The target is the DUF1292 domain-containing protein from Paenibacillus.

Target sequence: MSPQRGTKLKEKYGKFIELTSGDGSETAYRIMSEFQLGEHYYAALQSEAMREEGEVEMLRLVVGGEELQLENIESDEEWETAAEAYDTLCFDEHDS

Starting minibinder sequence: SFKAEMRLYRYGLLIARIKIEQAGDKYIVRIFRDKYPGLFDENGRLVYVPPRKTYSLEYANSREEALRIAEEVAKKILQ

Predicted starting complex, target first:
């Protein structure tokens, strides 16, 4: 199954989303990618600190009523599949 | 084709997986991290909190370079 780009987060929040940490502080994350892959929708988010290491945080997006909610990807297999899909989309953006 | 996986642990918890995969003449080093926001409470007791999951990758042109990258990344994670 190939990933399909989406705009659910970008349409609601623009290029950045603010997430609250366990200590109550808010951190801005750039929405690096969002996509549908099979039955699940994923987002790759990057804070400024993550940019220096080239990392993204991979999360699942769930629509609950009018709210969009981000969930951890607990399965390693699901996480790896989402990461590989993210790679495919990033490669297509730079080398079409 | 060449494949390898390194698993890193702290306090018995998996904190990272570093996977090397050969793709043609190149090697892909994929880094999967489990970043725990806290493992100990204010009394020093171990408290399990689900980790944040981050991902990055690096490319290498040889098996030796890929293994060096994996070792260097592992050292950073474990420090």
């Amino acid at each position: 199954m190939s990933p399909q780009r989406g705009t659910k987060l970008k349409e609601k929040y623009g290029k950045f989303i603010e997430l609250t940490s366990g200590d109550g502080s808010e951190t801005a994350y750039r929405i690096m990618s969002e996509f549908q892959l099979g039955e699940h929708y994923y987002a790759a988010l990057q804070s400024e600190a993550m940019r220096e290491e080239g990392e993204v945080e991979m999360l699942r997006l769930v629509v609950g009523g009018e709210e969009l909610q981000l969930e951890n990807i607990e399965s390693d297999e699901e996480w790896e599949t989402a990461a590989e899909a993210y790679d495919t989309l990033c490669f297509d953006e730079h080398d079409s | 084709s060449f494949k390898a996986e390194m698993r890193l642990y702290r306090y018995g918890l998996l904190i990272a997986r570093i996977k090397i995969e050969q793709a043609g003449d190149k090697y892909i080093v994929r880094i999967f991290r489990d970043k725990y926001p806290g493992l100990f409470d204010e009394n020093g007791r171990l408290v399990y909190v689900p980790p944040r999951k981050t991902y990055s990758l690096e490319y290498a042109n040889s098996r030796e370079e890929a293994l060096r990258i994996a070792e260097e990344v592992a050292k950073k994670i474990l420090q």

Every structure and binding outcome described here is a computational prediction, not a measurement.

## Step 1: Lys53His

Lys53His is predicted to make the starting design bind far worse. In the binder's fourth strand, Lys53 forms a salt bridge with target Asp76, lies against Ile73, Glu74 and Trp79, and pairs its backbone with Met58. Histidine, shorter and mostly neutral, yields no reliable model of the complex. The start remains the working design.

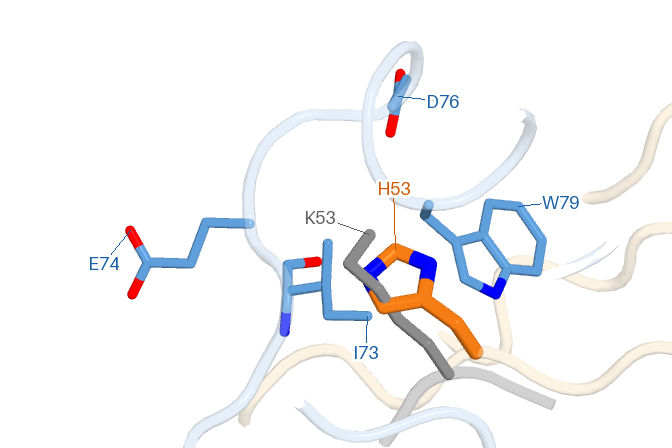
Lys53His beside target Ile73, Glu74, Asp76 and Trp79, with the old side chain gray, the new one orange and target residues blue. Throughout, dashed lines are the polar contacts of just the one model drawn; some don't hold up in repeat predictions, and the text doesn't count them.

## Step 2: Lys53Leu

Against the working design, Lys53Leu is predicted to give a far poorer binder. Again the binder cannot be placed with confidence. Leucine offers hydrocarbon without charge, suggesting that the bridge to target Asp76 matters. Lys53 stays.

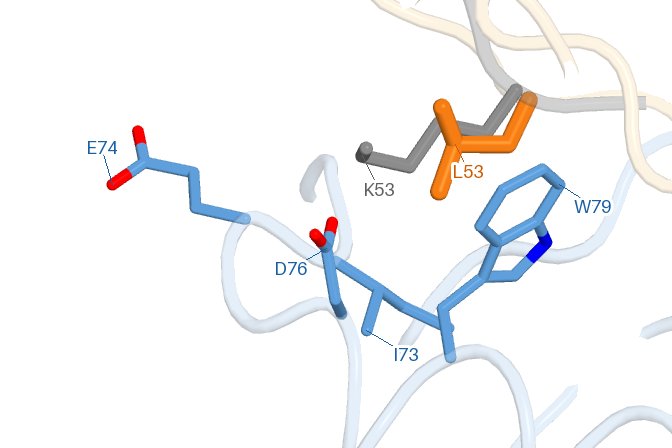
Lys53Leu beside target Ile73, Glu74, Asp76 and Trp79.

## Step 3: Phe32Tyr/Tyr59Ile

With Phe32Tyr/Tyr59Ile included, the binder is expected to outbind the working design. Tyr32, in the third strand, keeps target Trp79 and Glu80 but loses Ala83. Ile59 meets target Phe91, whereas Tyr59 had no consistent partner. Binder Arg30 also settles against Glu84, and binder Lys76 pairs with Glu53. The new hydrophobic contact may help, but neither substitution is isolated. Both carry forward.

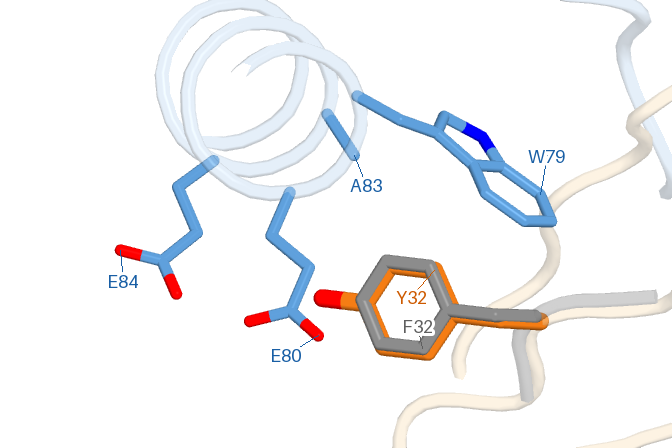
Phe32Tyr with target Trp79, Glu80, Ala83 and Glu84.

## Step 4: Arg30Asn

Consider Arg30Asn, which worsens predicted binding. This third-strand arginine rests on target Glu84 and forms a salt bridge with Asp87. Asparagine only grazes Asp87, probably lacking the reach and charge this acidic helix favors, and binder Lys76 loses its bridge to Glu53. Arg30 stays.

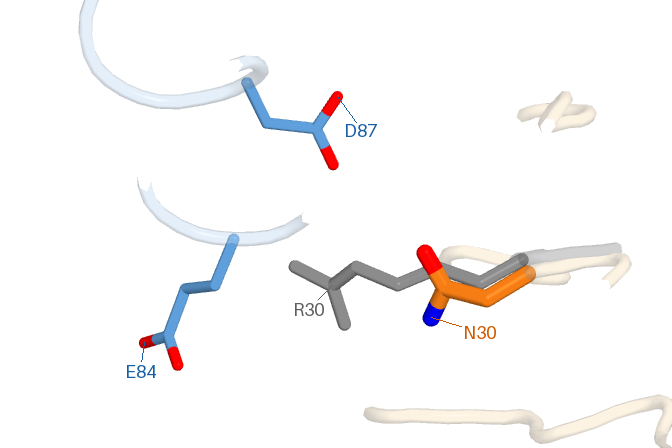
Arg30Asn with target Glu84 and Asp87.

## Step 5: Asp34Ser/Leu57Phe

For Asp34Ser/Leu57Phe, binding is expected to hold. Ser34 removes a negative charge near target Asp76 but gives up contact with Trp79. Phe57 extends leucine's contact with target Phe91 to Tyr86, Asp87 and Cys90. Binder Arg17 loses packing, and binder Lys19 switches from Glu80 to Glu84. Gains and losses may cancel, and neither substitution is kept.

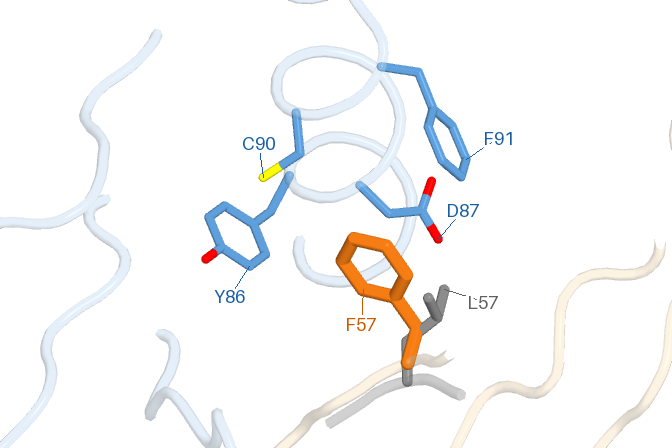
Leu57Phe with target Tyr86, Asp87, Cys90 and Phe91.

## Step 6: Tyr32Phe/Arg52Lys

Tyr32Phe/Arg52Lys makes little difference to modelled binding. Phe32 regains target Ala83. In the fourth strand, Lys52 trades arginine's salt bridge with target Glu57 for a hydrogen bond to Tyr29 and contact with Met50, while binder Arg30 slips off Glu84. The exchange appears even, and the working design is unchanged.

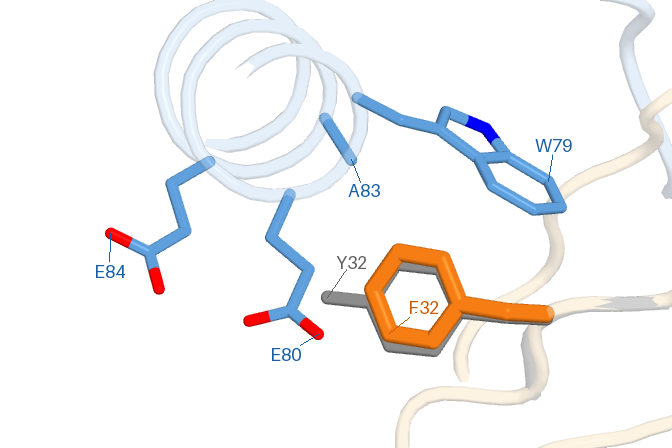
Tyr32Phe with target Trp79, Glu80, Ala83 and Glu84.

## Step 7: Arg33Asn

Against the working design, Arg33Asn is predicted to leave a much poorer binder. Both side chains merely brush target Glu55 and Trp79 from the third strand. Binder Lys76 loses its bridge to Glu53, but the contacts do not explain so large a drop. Arg33 stays.

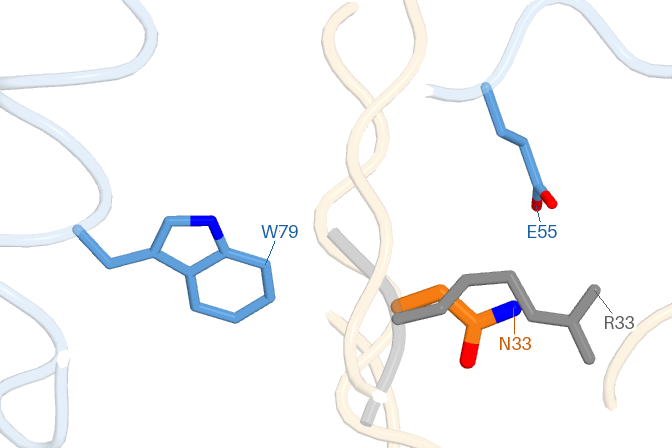
Arg33Asn with target Glu55 and Trp79.

## Step 8: Ala23Arg/Leu57Phe

With Ala23Arg/Leu57Phe in place, the binder is predicted to outperform the working design. From the second strand, Arg23 reaches target Phe91, which alanine did not, while Phe57 shifts from Phe91 to Tyr86, Asp87 and Cys90. Binder Ile28, Tyr32 and Tyr55 gain contacts, though Arg17 and Lys53 lose some packing. Since Phe57 brings no net gain alongside Ser34, the benefit may lie in covering this helix together with Arg23. Both carry forward.

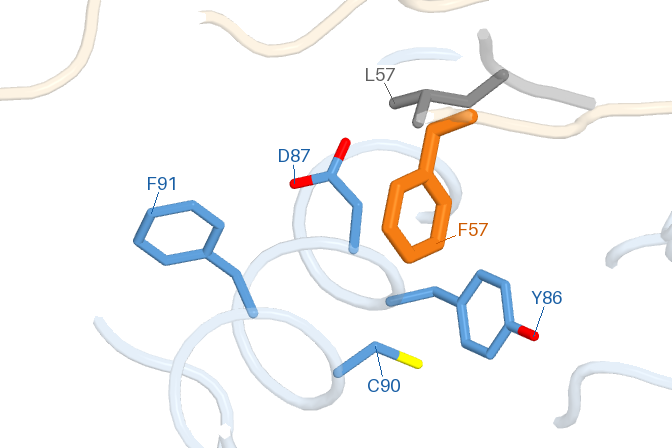
Leu57Phe with target Tyr86, Asp87, Cys90 and Phe91.

## Step 9: Ile28Ala/Lys53Arg

Consider Ile28Ala/Lys53Arg, which weakens computed binding. In the third strand, Ala28 touches target Phe91 where isoleucine lay against Asp87. Arg53 preserves the contacts with target Asp76 and Trp79 and adds a hydrogen bond to the Ile73 backbone. Either the lost isoleucine bulk or the larger charged group could be responsible. Neither is kept.

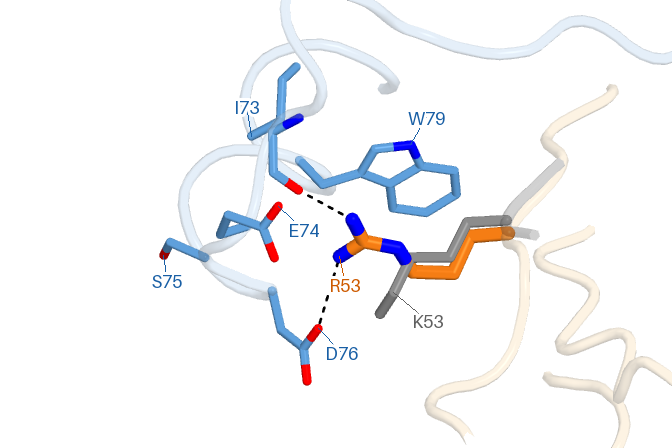
Lys53Arg with target Ile73, Glu74, Ser75, Asp76 and Trp79.

## Step 10: Arg52Lys/Ser56Arg

For Arg52Lys/Ser56Arg, predicted binding stays level. Lys52 maintains the salt bridge with target Glu57. Arg56 keeps serine's contact with target Glu55, adds Gly54 and donates a hydrogen bond to the Glu53 backbone. These additions bring no evident net benefit, and the pair is set aside.

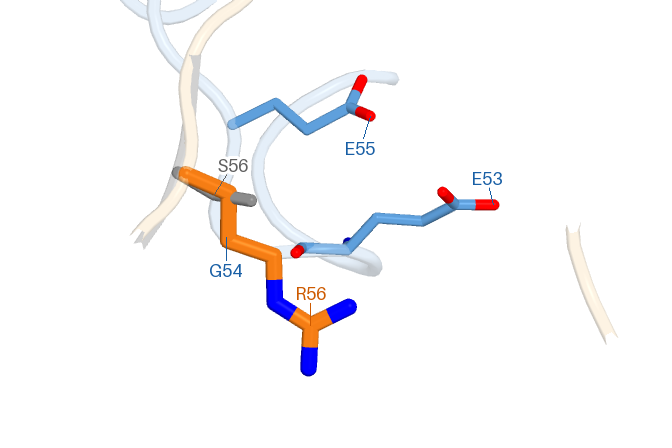
Ser56Arg with target Glu53, Gly54 and Glu55.

## Step 11: Ser56Ala

Ser56Ala leaves the design binding about as well in prediction. Alanine sits against target Glu55 just as serine does, so the hydroxyl seems dispensable at this fourth-strand position. The working design retains Ser56.

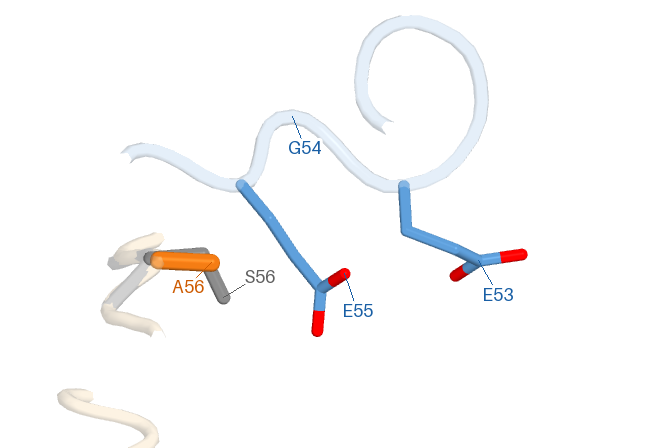
Ser56Ala with target Glu53, Gly54 and Glu55.

## Step 12: Asp34Tyr

Against the working design, Asp34Tyr is predicted to give a better binder. Asp34, in the third strand, now has no lasting contact, whereas tyrosine lies against target Trp79. An aromatic ring plausibly suits this tryptophan and its acidic surroundings better than another carboxylate. Binder Lys19 loses its Glu80 bridge and binder Tyr55 leaves Trp79, but Tyr34 carries forward.

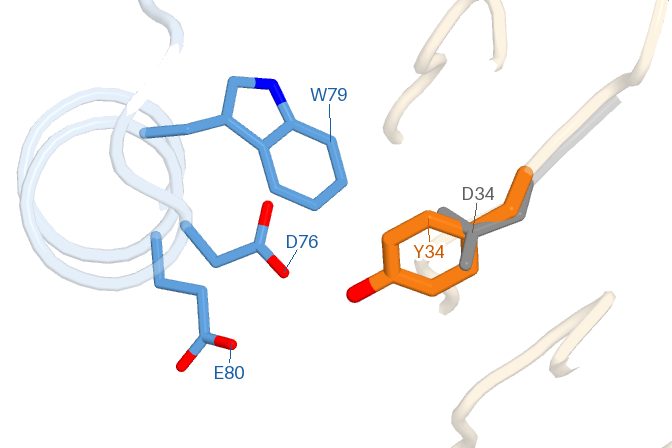
Asp34Tyr with target Asp76, Trp79 and Glu80.

## Step 13: Tyr32Phe

With Tyr32Phe included, the binder is expected to outbind the working design. The ring stays on target Trp79 and Glu80 but loses its hydrogen bond to Glu84. Binder Lys19 and Arg23 gain salt bridges to Glu80 and Asp87, respectively, so removing the hydroxyl may let nearby charges pair more favorably. The level result in step 6, with Arg52Lys and an earlier background, suggests that context matters. Phe32 is kept.

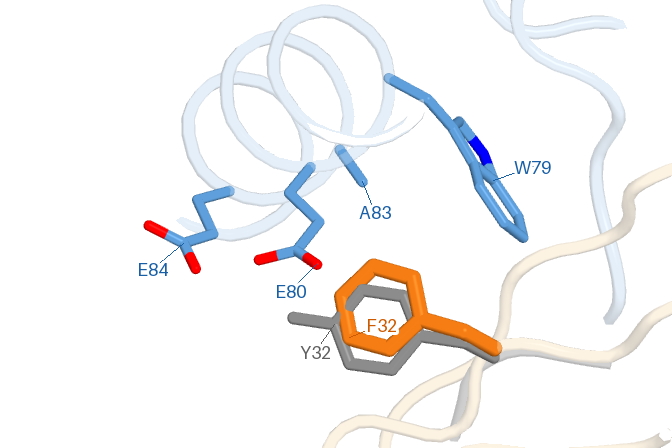
Tyr32Phe with target Trp79, Glu80, Ala83 and Glu84.

## Step 14: Lys35Leu/Lys53Tyr

Consider Lys35Leu/Lys53Tyr, which sharply worsens predicted binding. Leu35 abandons the third strand's salt bridge with target Glu55. Tyr53 still meets target Trp79 but replaces the Asp76 salt bridge with a hydrogen bond. Removing positive charge opposite an acidic surface is the likely cost, and both lysines stay.

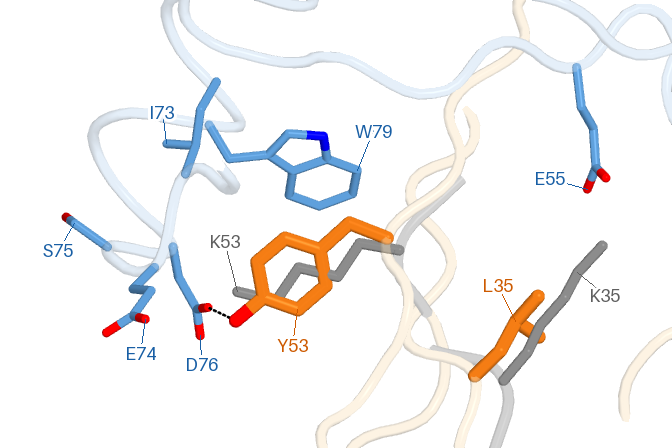
Lys35Leu/Lys53Tyr with target Glu55, Glu74, Asp76 and Trp79.

## Step 15: Asn61Lys

For Asn61Lys, binding is expected to remain about the same. Neither side chain engages the target consistently from this binder loop, suggesting that positive charge does little without a partner. Asn61 stays.

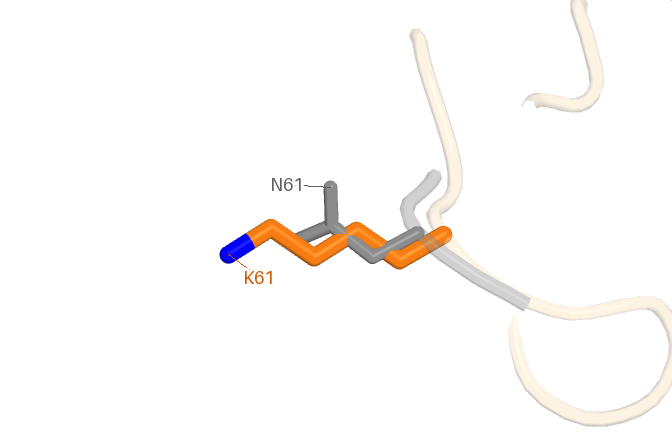
Asn61Lys, with no target residue near enough to draw.

## Step 16: Arg30Val/Ile59Asn

Arg30Val/Ile59Asn is predicted to make the design bind far worse. Val30 forfeits the salt bridges with target Glu84 and Asp87, scarcely reaching the latter. Asn59 still touches target Phe91, though with a polar side chain. Step 4 points toward the lost arginine as a cause, without excluding a cost from Asn59. Neither is kept.

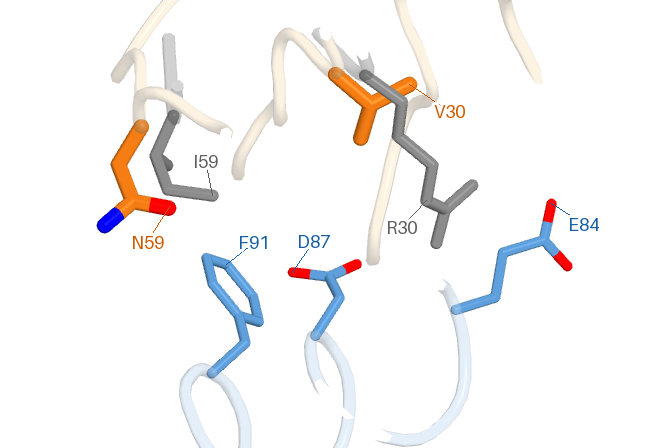
Arg30Val/Ile59Asn with target Glu84, Asp87 and Phe91.

## Step 17: Arg30Lys

Against the working design, Arg30Lys is predicted to leave a poorer binder. Lysine retains the bridges to target Glu84 and Asp87, yet binder Tyr34 loses its hold on Asp76 and binder Tyr55 its packing against Val56. Charge alone seems insufficient, and arginine's broad, flat end group may seat the sheet better. Arg30 stays.

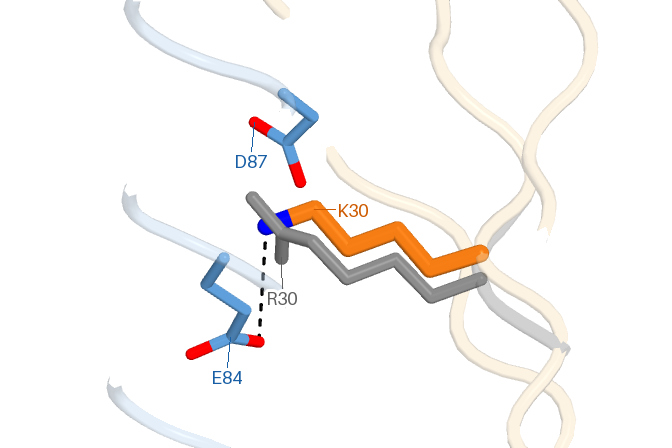
Arg30Lys with target Glu84 and Asp87.

## Step 18: Arg52Tyr/Phe57Asp

Carrying Arg52Tyr/Phe57Asp, the binder is expected to fall far short of the working design. Tyr52 touches target Glu57 but cannot form arginine's salt bridge. Asp57 surrenders the ring's packing against target Tyr86, Asp87 and Cys90 and puts a negative charge beside Asp87. Both substitutions could hurt, and both are dropped.

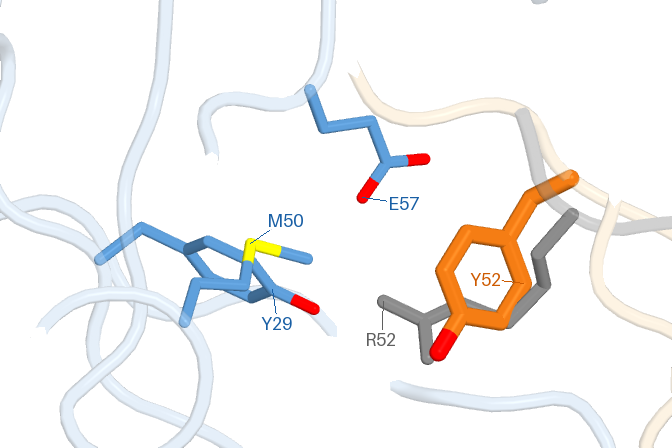
Arg52Tyr with target Tyr29, Met50 and Glu57.

## Step 19: Ile59Thr

Consider Ile59Thr, which leaves computed binding essentially alone. Threonine, branched like isoleucine, preserves contact with target Phe91, so a smaller, partly polar side chain appears adequate. Ile59 stays.

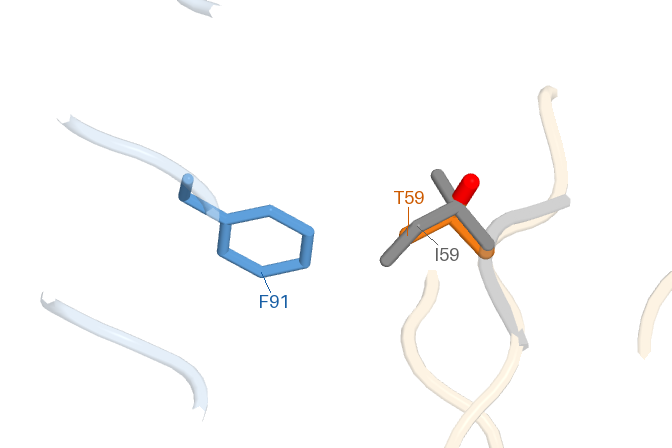
Ile59Thr with target Phe91.

## The resulting design and the target's preferences

The highest-ranked variant is the working design from step 13, predicted to bind far better than the start. It carries Ala23Arg/Asp34Tyr/Leu57Phe/Tyr59Ile, with position 32 back at phenylalanine.

Final sequence: SFKAEMRLYRYGLLIARIKIEQRGDKYIVRIFRYKYPGLFDENGRLVYVPPRKTYSFEIANSREEALRIAEEVAKKILQ

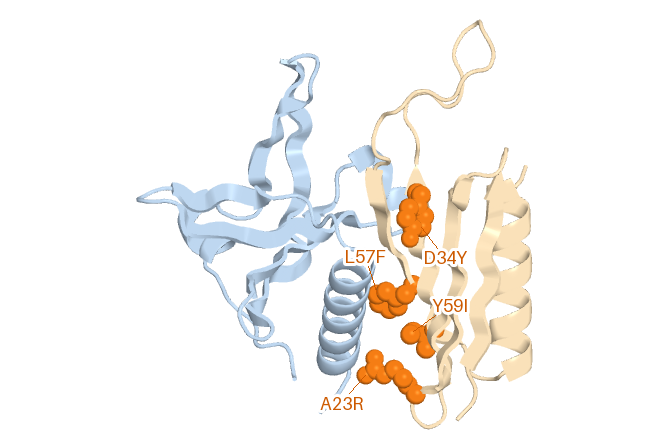
The final complex, with the target pale blue, the binder pale orange and side chains that differ from the start as orange spheres.

The predictions favor a binder sheet that places long, positive side chains directly opposite the target's acids. The clearest cases are binder Arg30, facing Glu84 and Asp87, where even lysine falls short, and binder Lys53, facing Asp76 and Trp79. Binder Arg17, Lys19, Arg23, Lys35, Arg52 and Lys76 supply further salt bridges. Arg33 is also preferred over asparagine, for unclear reasons.

Among these charges, the models favor aromatic and nonpolar packing: binder Phe32 and Tyr34 on target Trp79, Phe57 on target Tyr86 and Cys90, and Ile59 with Arg23 at target Phe91. Binder Tyr55 pairs its backbone with target Val56, though it is never varied. Positions 56, 59 and 61 allow some latitude, and position 52 appears to accept lysine.

The predictions argue against uncharged residues at 30 or 53 and an acid at 34 or, on paired evidence only, at 57. They show no reward for adding positive charge where it has no target partner.